The binder, a nanobody, covers a largely helical surface of a pathogenicity island protein. A hydrophobic stretch runs into a loop with exposed backbone, and beside it lie aromatic and charged side chains.

Target sequence: MNKEEIKKIVVDYINKNESASYAELQWLFEKKGYDYKGKLLSCSDVCEHVVFWSGWNAEAFDLMTELLHEGVAYREPAHPLRYLMDGAALTLPKVQRAVQYKTDHWAPVVFVKGLDPELMTSQVKIKAEGTE

Starting nanobody: EVQLVESGGGLVQAGGSLRLSCAASGFTYGPTAWTWYRQAPGKEREWVAAISRNGQTLYADSVKGRFTISRDNSKNTVYLQMNSLKPEDTAVYYCNVTLRDDDGRRYNYWGQGTQVTVSS

Predicted complex (target, then binder):
């Protein structure tokens, strides 16, 4: 299965289910026979030790980045229990505060369908910064 | 169809131990996760411990180091070993299984609950 085929399946899945965790998508990749396995980490661009997921290859992570850029989905924090219920989780210590970590910590997130409300909140924040 | 039967509850002195069991049947596909919840009188139901299909575990802070979740796939059974019990652990404990259908939708099934009472 190639990237374009699995991308359509992922988009349809997120639209039908409202959201998806990395663990859900990993299950979907396995079910459809998409080659996602690798040794990369997806991390915050603010802190390299804030890890969203691991064990995928570049193409699989790039697929998710494309969905974010295209406005198909956005990331939201999620409780780690969601991941256990979805069938897999990272064993790293969990992010609890917005700090610069020195060791890898897991920040569980989900992909939520639609446009990022922070883009709209950021537009409001820009206006609010001018009024503080 | 899907059936969950909890057992192992009872009355125990503070500092004691109990082992809860949850036997499950009626699946076409095995669970993606097993979760123990508890509900004390006058409180909302809260999660306690979870184990995923691949064996990863998660515990609520109030029980870490005292409770251990495990499972026996050959018996479709999950266990909650509860050590160093405190009166505040008194609650009805519920087993929950998470299943997925062919479309990837999650369904949760609940057991009837088993009473745990910890006396001081």

All structures and all effects on binding come from computation, not measurement. Residues are numbered sequentially along each chain, not by an antibody scheme. Each mutant is made from, and compared with, the best design so far, called the reference.

Ala33Ser adds a hydroxyl to a CDR1 residue that rests against target Met85. Predicted binding is essentially unchanged, and alanine stays. The serine keeps that contact and hydrogen-bonds to the backbone of target Leu84, perhaps only repaying the cost of stripping water from the hydroxyl.

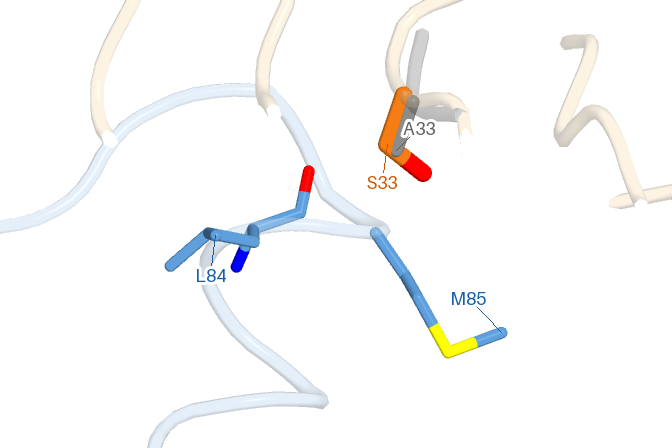
Ala33Ser beside target Leu84 and Met85, with the old side chain gray, the new one orange and target residues blue. In every panel, a dashed line is a polar contact in that particular model; the text counts only contacts that most of the models share.

In CDR3, Asp102Tyr replaces a residue whose backbone hydrogen-bonds to target Lys31. Computed binding goes down. The mutant cannot be placed reliably, so the cause is uncertain, though a small acid may suit the neighborhood of a lysine better than a ring does.

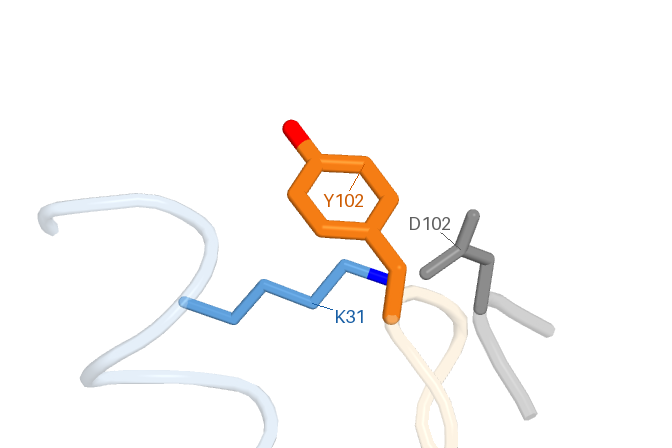
Asp102Tyr near target Lys31.

Arg106Lys alters a CDR3 residue that forms salt bridges with target Glu24 and Asp86 while pressing against the like-charged target Arg82. Predicted binding is stronger, and this mutant becomes the reference. Lysine keeps the bridges and remains near Arg82 without lying against it, although binder Arg100 loses its own bridge to Asp86. The smaller cationic group may ease the crowding of positive charges.

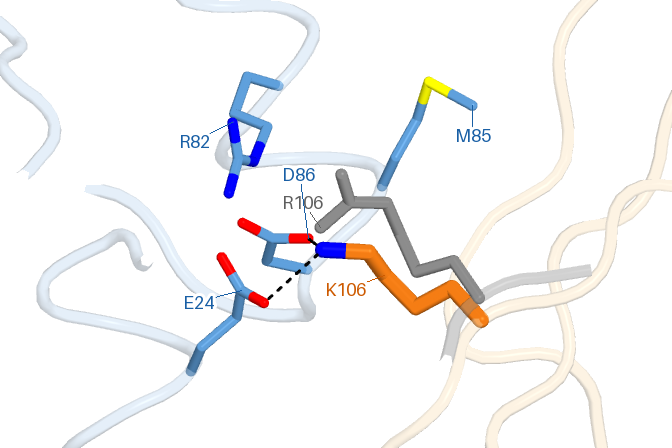
Arg106Lys among target Glu24, Arg82, Met85 and Asp86.

Ala33Tyr puts an aromatic ring where the binder's methyl group meets target Met85. Computed binding drops sharply. No dependable pose emerges, plausibly because a space that admits alanine or serine cannot hold tyrosine.

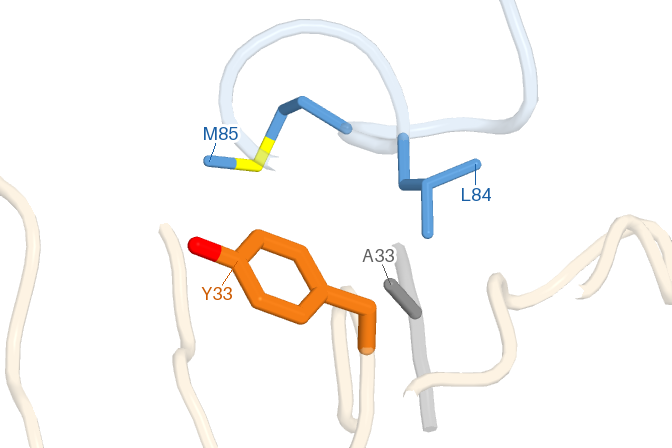
Ala33Tyr with target Leu84 and Met85.

Ser52Arg lengthens and charges a CDR2 side chain that sits against target Leu84. Predicted binding is much weaker. The model settles on no clear complex, and a likely explanation is that arginine is too bulky this close to the target loop.

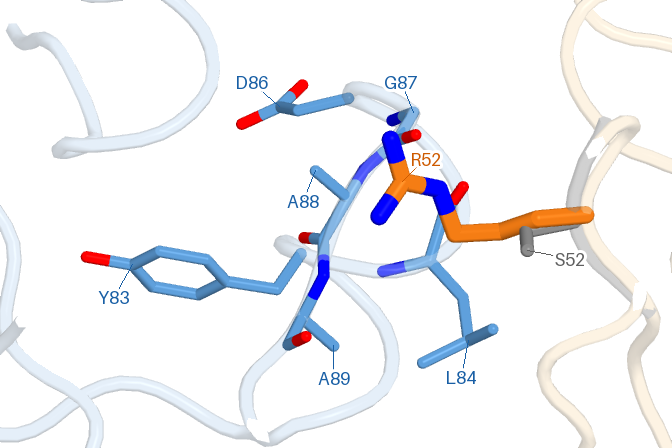
Ser52Arg, laid onto the earlier design's pose, with target Tyr83, Leu84 and Asp86 through Ala89.

Gly104Asp introduces an acid at a CDR3 position that only grazes target Tyr13 and Trp27. Computed binding holds about level, and the reference keeps glycine. The aspartate contacts target Tyr13 and forms a salt bridge with target Lys31, while binder Lys106 settles against target Glu24. Desolvation or the loss of glycine's backbone freedom may cancel these gains.

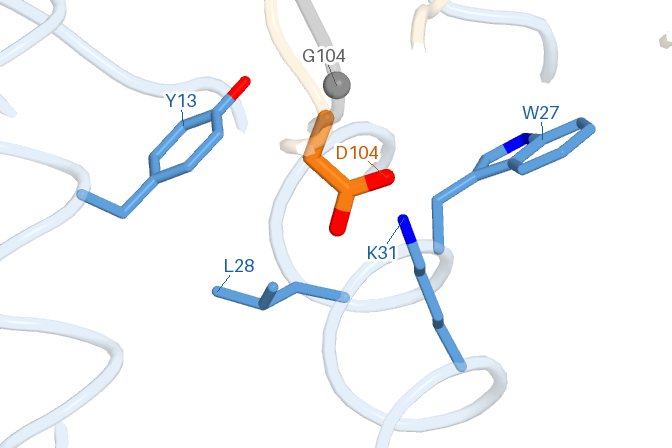
Gly104Asp facing target Tyr13, Trp27, Leu28 and Lys31.

Gln56Glu changes an amide to an acid in CDR2, where the glutamine touches target Ala89 and hydrogen-bonds to its backbone. Computed binding goes up, and the substitution is carried forward with Lys106. Glutamate gives up that bond but lies against target Ala88 and Ala89, and binder Asn54 gains a hydrogen bond to the backbone of target Gly87. The benefit may come from better seating of CDR2, since no new salt bridge appears.

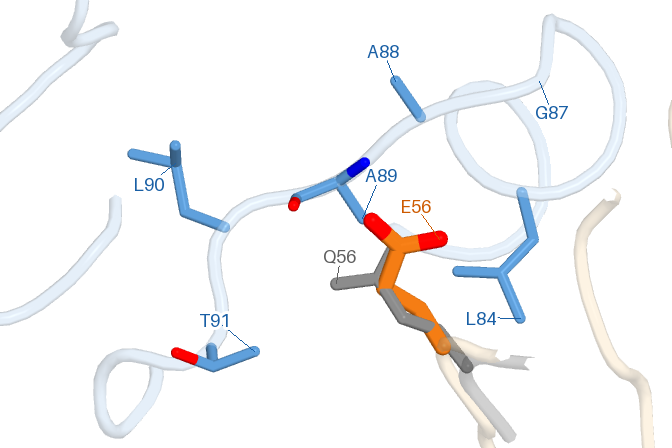
Gln56Glu alongside target Leu84 and Gly87 through Thr91.

Ala33Ser is now made in this updated reference, where the alanine still contacts target Met85. This time predicted binding is weaker. The serine only brushes target Leu84 and Met85, without the earlier hydrogen bond, which suggests that the hydroxyl is a liability when it lacks a partner.

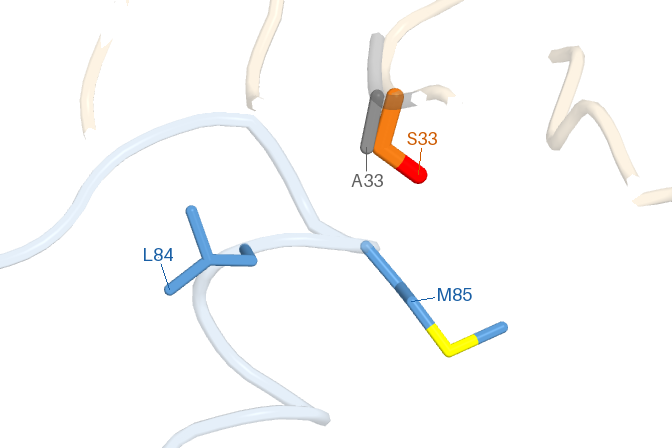
Ala33Ser in the updated reference, next to target Leu84 and Met85.

Thr98Val swaps a hydroxyl for a methyl in a CDR3 residue at the edge of contact with target Met85. The result is weaker predicted binding. Valine does fit more closely against Met85, so the contacts do not explain the loss.

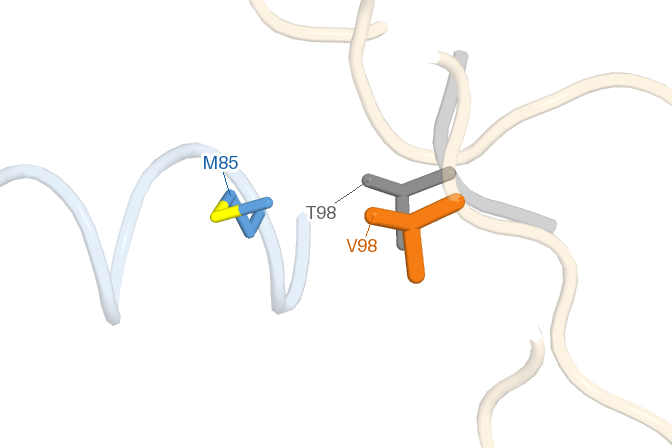
Thr98Val beside target Met85.

Glu56Leu places a hydrophobic side chain where the binder's glutamate lies along target Ala88 and Ala89. Computed binding falls steeply, and no reliable pose is found. Although these neighbors are nonpolar, the position seems to need a polar tip, perhaps because it is partly exposed to water.

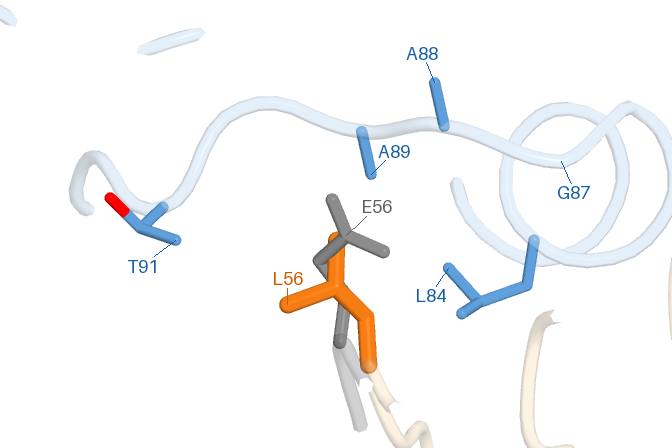
Glu56Leu with target Leu84, Gly87, Ala88, Ala89 and Thr91.

Glu56Arg reverses the charge of the same residue beside target Ala88 and Ala89. Predicted binding is again far weaker, with no trustworthy placement. Taken together, the variants suggest that this position favors the shape shared by glutamine and glutamate, preferably with a negative charge.

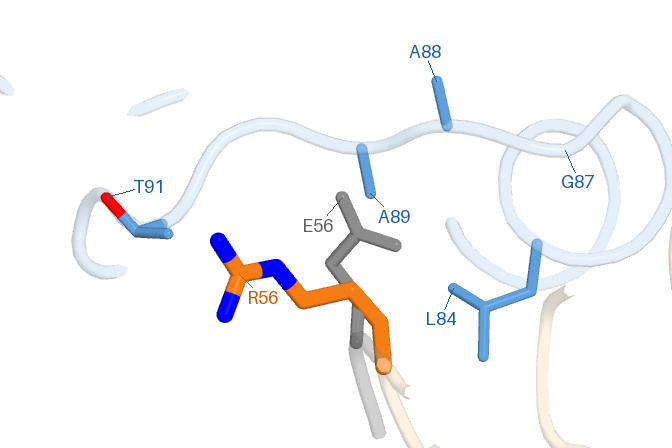
Glu56Arg with target Leu84, Gly87, Ala88, Ala89 and Thr91.

Arg105Phe removes a CDR3 positive charge that sits close to target Lys16. Computed binding goes down by a wide margin. The phenylalanine leans on target Asn17, and the backbone of binder Gly104 gains a hydrogen bond to target Tyr13. These apparently favorable changes leave the loss unexplained, though arginine might help to shape its own acid-rich loop.

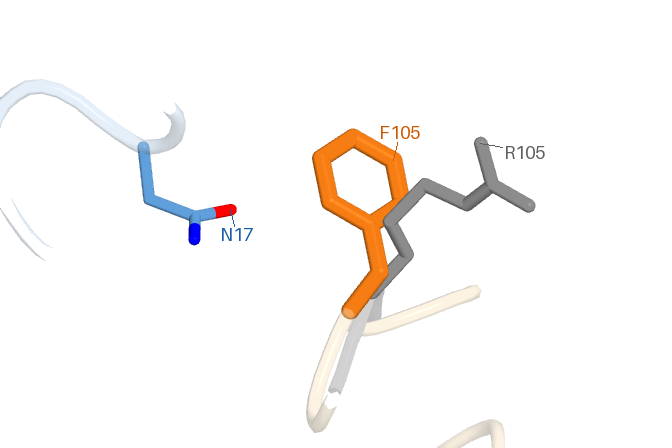
Arg105Phe near target Asn17.

Arg100Glu reverses the charge of a CDR3 residue that lies on target Trp27 and hydrogen-bonds to the backbone of target Asp86. A large loss of predicted binding follows. Glutamate trades those contacts for a salt bridge with target Lys31, and binder Lys106 is no longer close to target Arg82. Arginine probably suits the site because it can both cover an aromatic ring and donate a hydrogen bond.

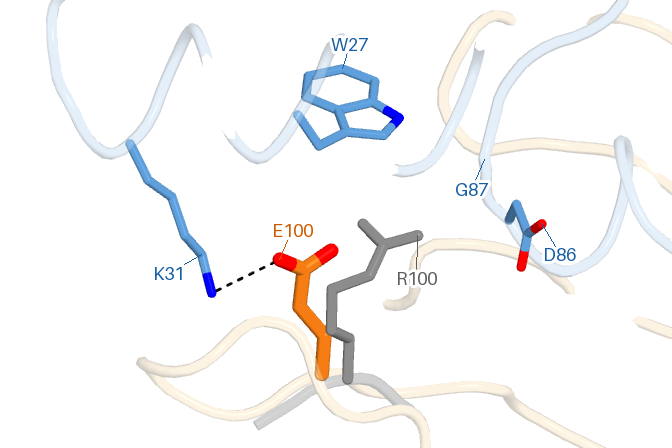
Arg100Glu among target Trp27, Lys31, Asp86 and Gly87.

Asp103Gln neutralizes a CDR3 residue in marginal contact with target Tyr13, Lys16 and Trp27. Computed binding declines. Glutamine is similarly peripheral, skimming target Tyr13, Trp27 and Lys31, so the loss may reflect a missing attraction to the nearby lysines.

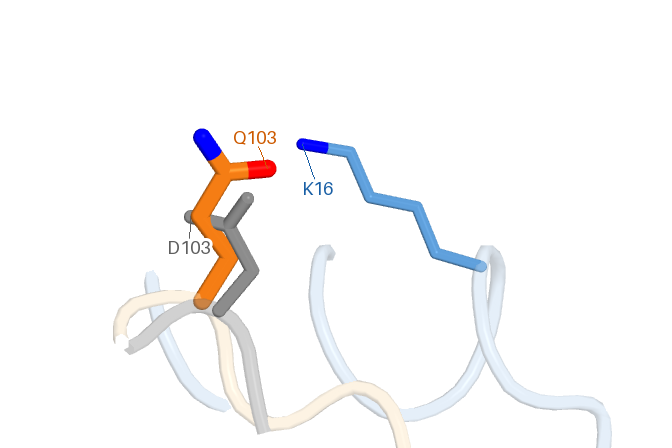
Asp103Gln near target Lys16.

Asp103Glu lengthens the same loosely engaged side chain while keeping its charge. Predicted binding is about the same, and aspartate is retained. Glutamate reaches target Lys16 to form a salt bridge. Read with the glutamine mutant, this implies that the negative charge matters more than a direct ion pair.

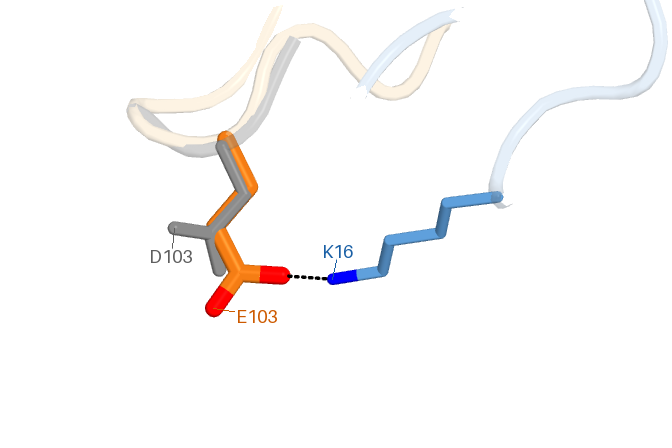
Asp103Glu near target Lys16.

Asn54Asp converts to an acid the CDR2 amide that hydrogen-bonds to the backbone of target Gly87. Computed binding goes down markedly. The bond is lost, leaving only faint contact with target Gly87 and Ala88. Aspartate's side chain cannot donate a hydrogen bond, and its charge is probably unwelcome near a backbone carbonyl.

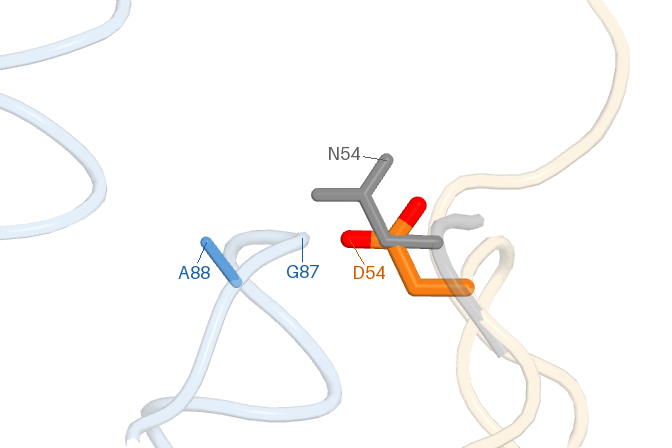
Asn54Asp beside target Gly87 and Ala88.

Gly104Tyr adds a large ring where the binder's glycine scarcely reaches target Tyr13 and Trp27. Predicted binding is much weaker. Yet the tyrosine contacts target Tyr13, Trp27, Leu28, Lys31 and Lys32, and binder Arg100 regains its salt bridge with target Asp86. The contacts do not account for this result; the ring may strain a loop that tolerates the smaller aspartate.

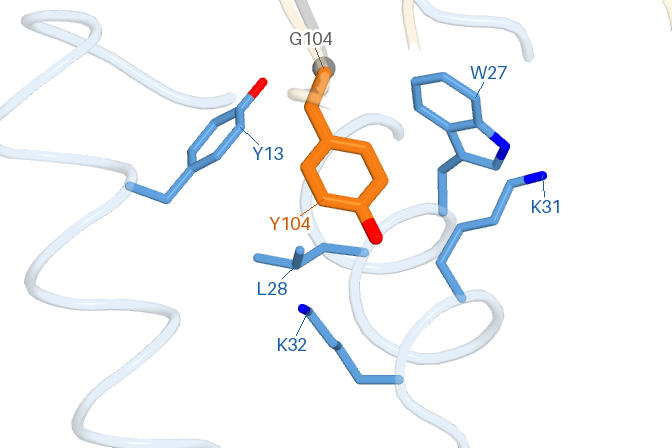
Gly104Tyr facing target Tyr13, Trp27, Leu28, Lys31 and Lys32.

Arg53Ile puts a branched hydrophobic residue in place of a CDR2 arginine that lightly touches target Gly87. Computed binding goes up substantially, and the mutant becomes the reference. Isoleucine touches Gly87 just as lightly, so direct contacts offer no explanation. Removing a flexible, charged side chain may steady the loop between binder Ser52 and Asn54.

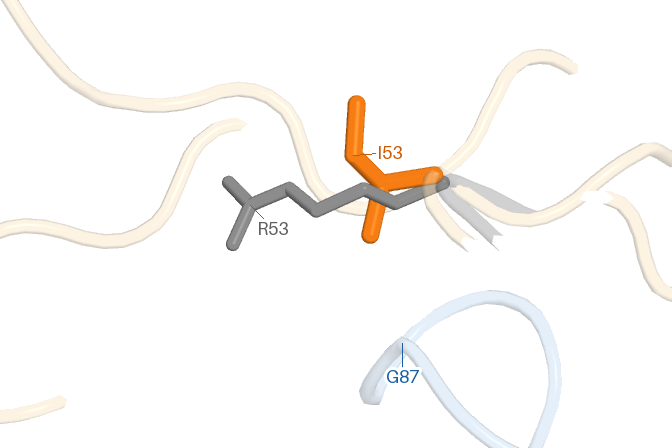
Arg53Ile near target Gly87.

The best design overall combines Arg53Ile, Gln56Glu and Arg106Lys, and its predicted binding is far stronger than that of the starting nanobody, with a confidently modelled interface.

Final sequence: EVQLVESGGGLVQAGGSLRLSCAASGFTYGPTAWTWYRQAPGKEREWVAAISINGETLYADSVKGRFTISRDNSKNTVYLQMNSLKPEDTAVYYCNVTLRDDDGRKYNYWGQGTQVTVSS

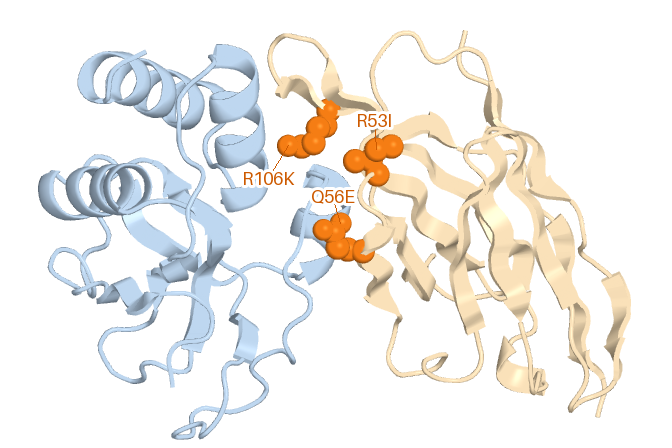
The final complex, with the target pale blue, the binder pale orange and the side chains that differ from the start shown as orange spheres.

The predictions favor a binder that covers the target's hydrophobic stretch and pairs with the adjoining backbone. Binder Trp47, Ala50 and Leu58, none of which was varied, together cover target His79, Pro80, Leu81 and Leu84, while binder Thr32 and Asn54 hydrogen-bond to the backbone of target Met85 and Gly87. Around this patch, the binder does best with small residues at 33 and 52 (alanine and serine), isoleucine over arginine at 53, a hydrogen-bond donor at 54, glutamate at 56 and threonine over valine at 98.

In CDR3, the predictions favor Arg100 against target Trp27, Lys106 between target Glu24 and Asp86, acids at 102 and 103, glycine or aspartate at 104, and arginine at 105. They disfavor bulk at 33, 52 and 104, aromatic rings at 102 and 105, acids at 54 and 100, and leucine or arginine at 56. On this surface, extra contacts alone are a poor guide to stronger predicted binding.